User: The target is the tail terminator protein.

Target sequence: MSDVRVVGDPVPPVKAYLAAFWGARVRIADEVPDDWHVETDVPLIVVDDDGGPIDWPVKSDPLVRCGIYANGKQTAKNLRRITMGALLAEPIPGIAHIQRTGIGYVDARDPDTGADIASFTVTATVRTEVITV

Starting minibinder sequence: SKEDREMAERVMEIYSFAVPLIEQGLFDAPVLLKIFRIFEYQLRLAREPESQRRLREALEGARRLLKKYFNVNV

Predicted structure:
């Protein structure tokens, strides 16, 4: 049995925070679920890690991308603004800090689901972790 | 501080879209209560008088929305 230091994963903490924040009003996932339908289901937020600088062995600063999928462009954009504001406004367990720089807005439409997408990125600072393998 | 003022301004911007989301059923009382608690947290951190004033205004706005739409008193 040995300890290994690894780069922290920002996605589970962000997903947990957003799930607690939105409750049943918005579904949180790390990919578009096969059973999600834009016209009948609550809006969806997909959380991804786009990577970022590593300051080994202390921390990393990954870009976390949140894509909001909704029925309607304005709905998606409104949810994006609220979601990003919540992430910036209070501590997130498992995240050392969300940086207020590098925020990128992208609007799109998902042809597979028909949803309007409003996405943003934030830089999340996470500490390295020690795991036992 | 400057960081406190900038954060307060962003929290205020979140609030400005609340009514459309309430009307769509995406903001319910639990979500709006979470936002109210966020404003309270930010007010405890704020050091600049203008930031404190804006956060108190945001809290009052959220209080009014909770009362008006959900009959919740905070």
């Amino acid at each position: 049995m040995s300890d290994v230091r690894v780069v922290g994963d920002p996605v589970p903490p962000v997903k947990a925070y957003l799930a607690a924040f939105w409750g049943a009003r918005v579904r949180i996932a790390d990919e578009v679920p096969d059973d999600w339908h834009v016209e009948t289901d609550v809006p969806l937020i997909v959380v991804d890690d786009d990577g970022g600088p590593i300051d080994w062995p202390v921390k990393s600063d990954p870009l976390v991308r949140c894509g909001i999928y909704a029925n309607g462009k304005q709905t998606a954009k409104n949810l994006r603004r609220i979601t990003m504001g919540a992430l910036l406004a209070e501590p997130i367990p498992g995240i050392a800090h969300i940086q207020r720089t590098g925020i990128g807005y992208v609007d799109a439409r998902d042809p597979d689901t028909g949803a309007d997408i409003a996405s943003f990125t934030v830089t999340a600072t996470v500490r390295t972790e020690v795991i036992t393998v | 501080s400057k960081e406190d003022r900038e954060m307060a301004e962003r929290v205020m911007e979140i609030y400005s879209f609340a009514v459309p989301l309430i009307e769509q059923g995406l903001f319910d009382a639990p979500v709006l209560l979470k936002i109210f608690r966020i404003f309270e947290y930010q007010l405890r951190l704020a050091r600049e008088p203008e930031s404190q004033r804006r956060l108190r205004e945001a809290l009052e706005g959220a209080r009014r929305l909770l009362k008006k739409y959900f009959n919740v008193n905070v």

Reply: All structures and binding outcomes here are predictions, with no experimental affinity measurements behind them.

User: What does Phe17Trp do in the binder's first helix?

Reply: This design is far less likely to bind than the start, by the model. Phe17 rests against target Asn78 and Arg81, whereas tryptophan yields no reliable bound structure. The larger ring may not fit.

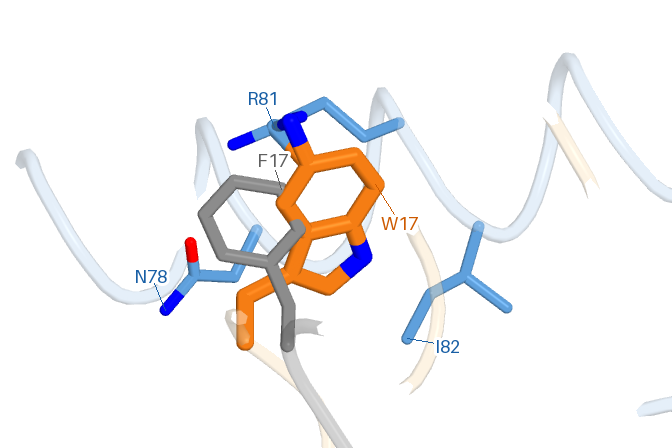
Phe17Trp near target Asn78, Arg81 and Ile82, with the old side chain gray, the new one orange and target residues blue. Each close-up shows one of several predicted models, with close polar atoms joined by dashes; only those that persist from model to model count as bonds in the text.

User: And Phe17Val, at the same position?

Reply: Predicted affinity is much higher. Valine keeps the contacts with target Asn78 and Arg81 and adds Ile82, while binder Arg10 now meets target Leu88. A compact, branched side chain probably sits better against this target helix than a ring does. This design becomes the baseline.

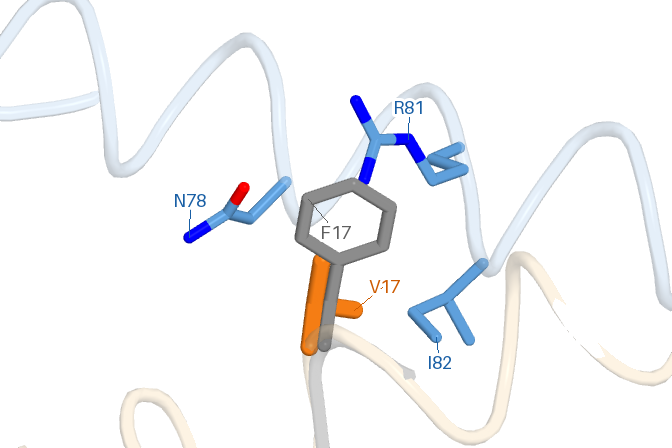
Phe17Val beside target Asn78, Arg81 and Ile82.

User: How does Gln42Tyr fare in the second helix?

Reply: It scores far below the baseline. Gln42 lies against target Ala89 and hydrogen-bonds to its backbone. With tyrosine, the binder cannot be placed with confidence, perhaps because a rigid ring cannot reproduce that close polar fit.

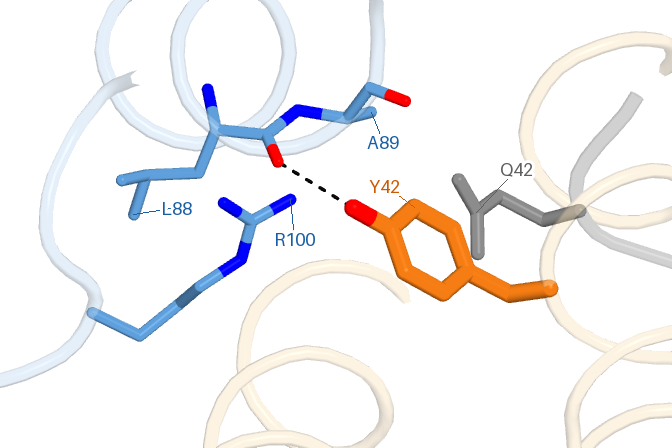
Gln42Tyr with target Leu88, Ala89 and Arg100.

User: What about Gln24Met, near the end of the first helix?

Reply: Predicted affinity is lower. Methionine still touches target Thr75 but loses the hydrogen bond glutamine makes to it, suggesting that a polar tip is useful here.

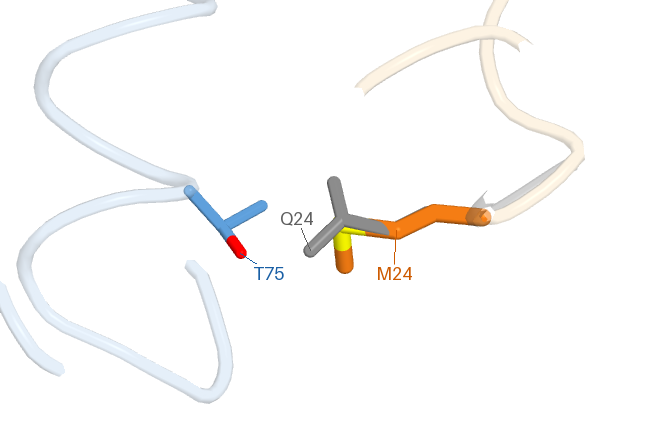
Gln24Met next to target Thr75.

User: What happens with Tyr41Lys?

Reply: The design scores below the baseline. Tyr41, in the second helix, lies across target Glu90 and Pro91, while lysine only grazes Pro91. Binder Ile38 also loses contact with target Phe21, and binder Gln42 no longer rests on target Ala89. The broad ring seems to suit this loop better than a positive charge, despite the nearby glutamate.

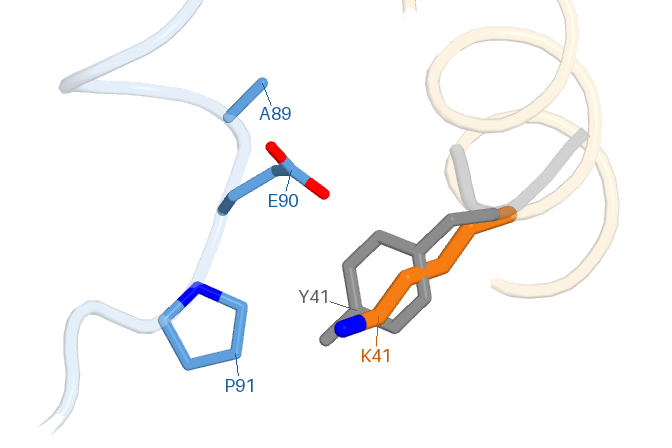
Tyr41Lys alongside target Ala89, Glu90 and Pro91.

User: And Ile38Met, one turn earlier?

Reply: By the model, this design is much less likely to bind. Ile38 nestles among target Phe21, Ala86 and Glu90, and methionine gives no dependable complex. Both are hydrophobic, so isoleucine's shorter, branched shape may be what counts.

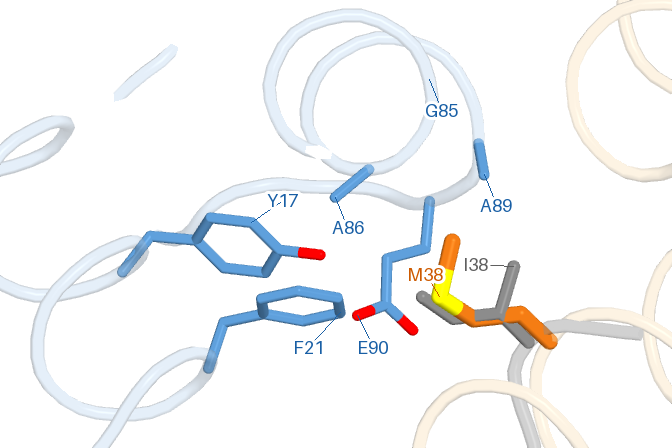
Ile38Met amid target Tyr17, Phe21, Gly85, Ala86, Ala89 and Glu90.

User: What does Arg10Thr change in the first helix?

Reply: It scores far above the baseline. Arg10 touches target Leu88 but puts a positive charge near target Arg100. Threonine instead sits against target Gly85 and hydrogen-bonds to Arg100. Relief of charge repulsion is a plausible reason for the gain. The baseline now carries Arg10Thr/Phe17Val.

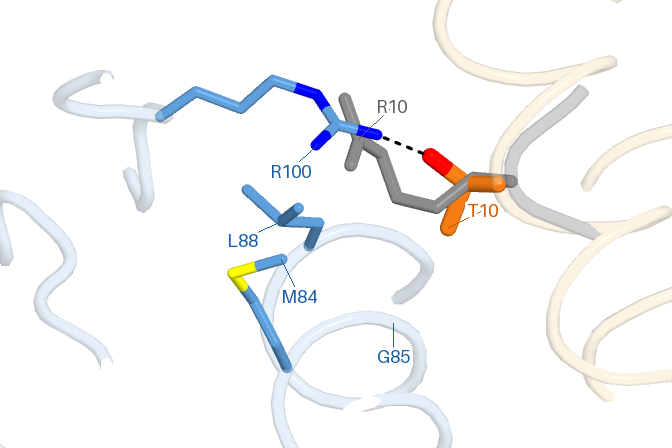
Arg10Thr with target Met84, Gly85, Leu88 and Arg100.

User: How does Gln42Leu compare?

Reply: Predicted affinity is much lower, and no trustworthy bound arrangement emerges. Leucine is close to glutamine in size, but its side chain cannot hydrogen-bond to the backbone of target Ala89. Together with the tyrosine result, this suggests a need for a well-placed amide.

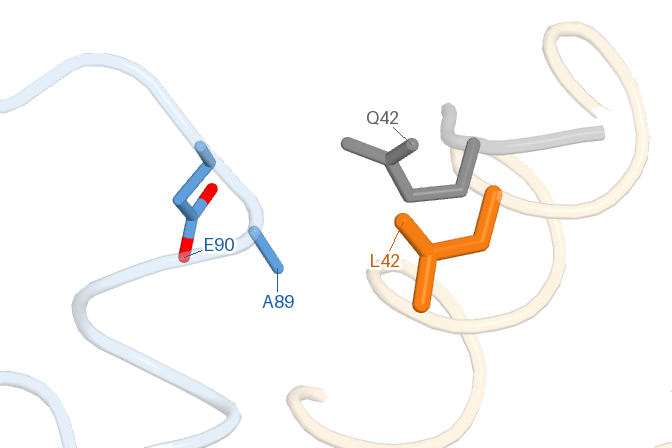
Gln42Leu near target Ala89 and Glu90.

User: What about Leu26Asp, in the loop between the binder's helices?

Reply: That design scores far below the baseline. Leu26 fits against target Pro43 and Leu79, whereas aspartate merely brushes target Trp22, Arg25 and Thr75. Binder Glu13 also loses contact with target Arg81. A charged group is probably a poor match for the nonpolar patch that leucine covers.

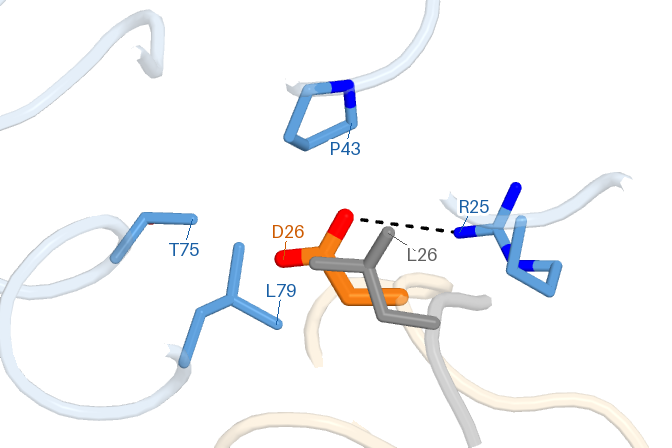
Leu26Asp among target Arg25, Pro43, Thr75 and Leu79.

User: And Val17His?

Reply: Binding is far less likely, by the model. Histidine keeps valine's contacts with target Arg81 and Ile82 and adds a hydrogen bond to Arg81, which also forms a salt bridge with binder Glu13. However, histidine loses target Asn78, and binder Leu26 loses target Leu79. Phenylalanine, tryptophan and histidine all trail valine, so compact shape appears to outweigh extra polar bonds.

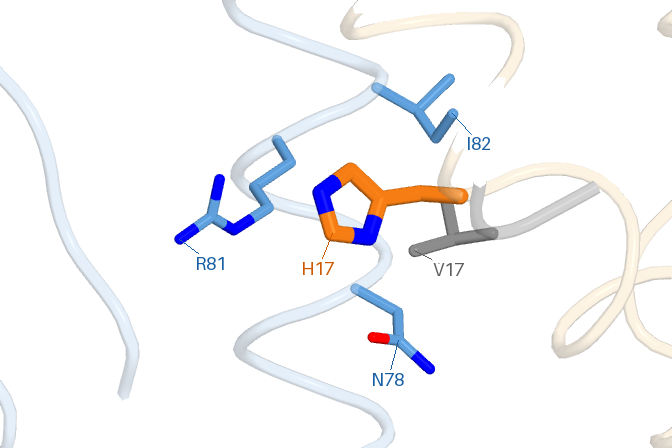
Val17His facing target Asn78, Arg81 and Ile82.

User: What does Leu21Phe do, one turn further along?

Reply: Predicted affinity is far lower. Binder Leu21 touches target Asn78 and Ile82, and phenylalanine reaches Leu79 as well. But binder Leu26 loses its own contact with Leu79, and binder Gln24 loses its hydrogen bond to target Thr75. The ring seems to crowd out its neighbors.

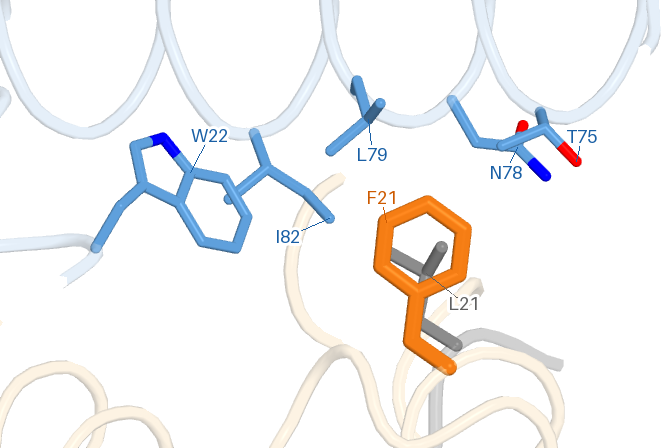
Leu21Phe with target Trp22, Thr75, Asn78, Leu79 and Ile82.

User: How does Ile14Met fare in the same helix?

Reply: This design is more likely to bind, by the model. Methionine meets target Ile82 and Gly85, just as isoleucine does. Elsewhere, binder Glu6 gains a salt bridge with target Arg100, and binder Ile35 reaches target Ile82. The flexible side chain may let both helices settle better, though its own contacts do not explain the gain. The baseline becomes Arg10Thr/Ile14Met/Phe17Val.

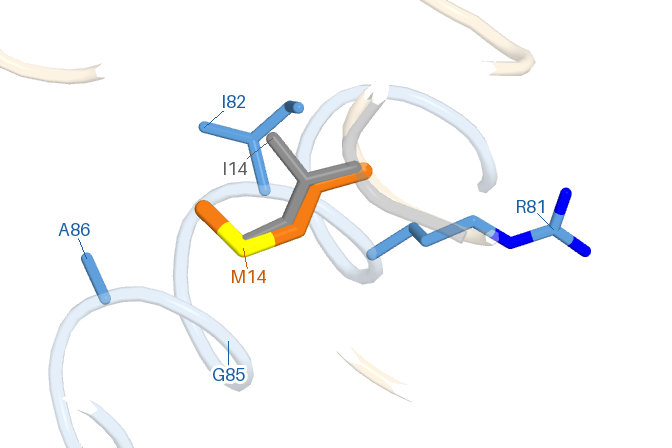
Ile14Met beside target Arg81, Ile82, Gly85 and Ala86.

User: What about Lys34Arg in the second helix?

Reply: It scores about level with the baseline. Both side chains lean on target Phe21 and hydrogen-bond to the backbone of target Ala20. Arginine adds a bond to the Phe21 backbone, and binder Met14 picks up target Ala86, with no evident benefit. Lysine stays.

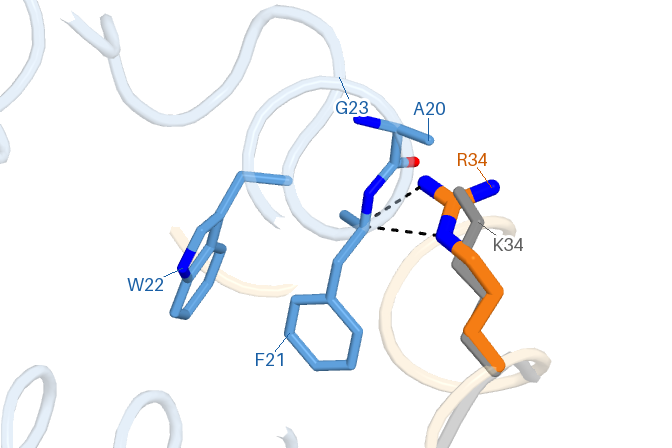
Lys34Arg near target Ala20, Phe21, Trp22 and Gly23.

User: And Gln24Glu?

Reply: Predicted affinity is essentially unchanged. Glutamate keeps the hydrogen bond to target Thr75 and also rests against it, while binder Met14 gains target Ala86. Given the methionine result, the bond seems to matter more than the charge. The baseline keeps glutamine.

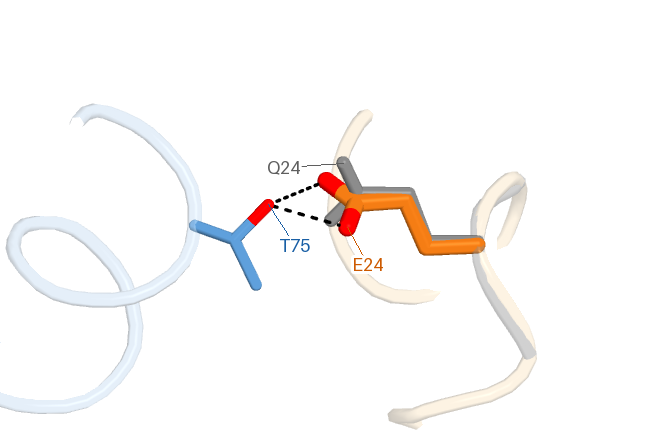
Gln24Glu beside target Thr75.

User: What happens with Gly25Ser in the binder's loop?

Reply: The design is about as likely to bind as the baseline, by the model. Glycine hardly reaches target Arg25. With serine, the binder's backbone hydrogen-bonds to it, but this apparently adds little, and the edit is not carried forward.

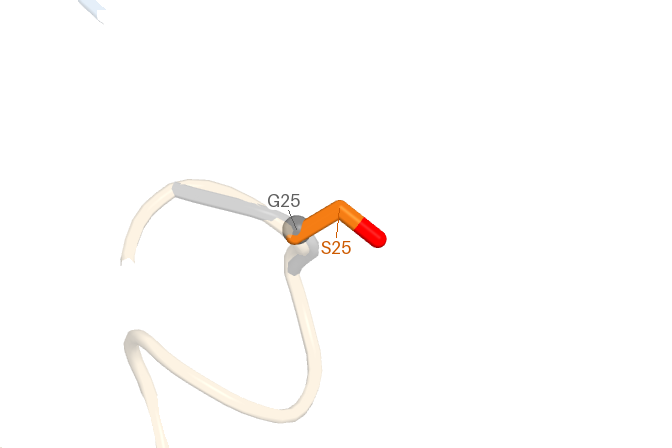
Gly25Ser, with no target residue near enough to be drawn.

User: How does Thr10Ile compare?

Reply: It scores roughly the same as the baseline, so threonine stays. Isoleucine still touches target Gly85 but gives up the hydrogen bond to target Arg100. Binder Glu6 loses its salt bridge and backbone hydrogen bond to Arg100, and binder Met7 loses target Leu88. That these losses are tolerated suggests Arg10Thr helps mainly by removing a long, positive side chain.

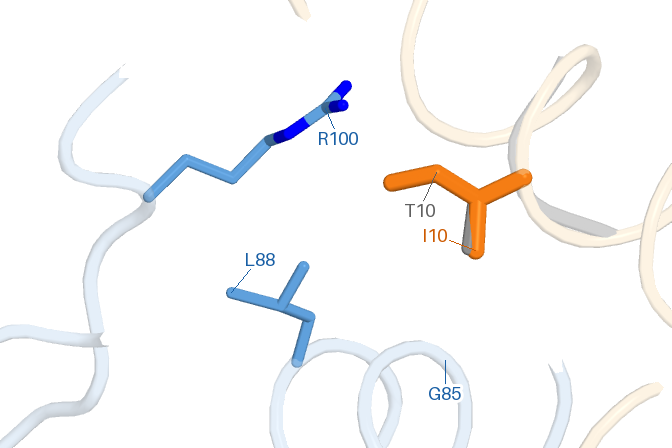
Thr10Ile with target Gly85, Leu88 and Arg100.

User: Which design is best overall?

Reply: Arg10Thr/Ile14Met/Phe17Val, which has a confidently modelled interface and much higher predicted affinity than the start.

Its sequence: SKEDREMAETVMEMYSVAVPLIEQGLFDAPVLLKIFRIFEYQLRLAREPESQRRLREALEGARRLLKKYFNVNV

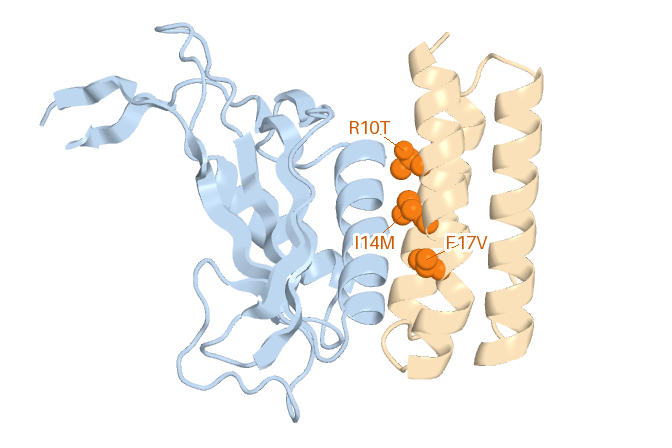
The final complex, with the target pale blue, the binder pale orange and the side chains changed by Arg10Thr/Ile14Met/Phe17Val as orange spheres.

User: What does this target want from a binder?

Reply: The predictions favor closely fitted nonpolar side chains along the target helix from Asn78 to Gly85: methionine at binder position 14, compact valine at 17 and leucine at 21. Binder position 10, near target Arg100, suits an uncharged residue such as threonine or isoleucine.

They also favor binder Leu26 against target Pro43 and Leu79, branched Ile38 against target Ala86 and Glu90, and aromatic Tyr41 over target Glu90 and Pro91. Binder Phe27, Val31 and Ile35 cover the target's Phe21 and Trp22 patch, and binder Asp28 pairs with target Arg25, though no edit tests them. The hydrogen bonds that appear to matter run from binder Gln42 to the backbone of target Ala89, and from glutamine or glutamate at binder position 24 to target Thr75.

On the binder, the predictions argue against rings at 17 and 21, arginine at 10, aspartate at 26, methionine at 24 or 38, lysine at 41, and leucine or tyrosine at 42.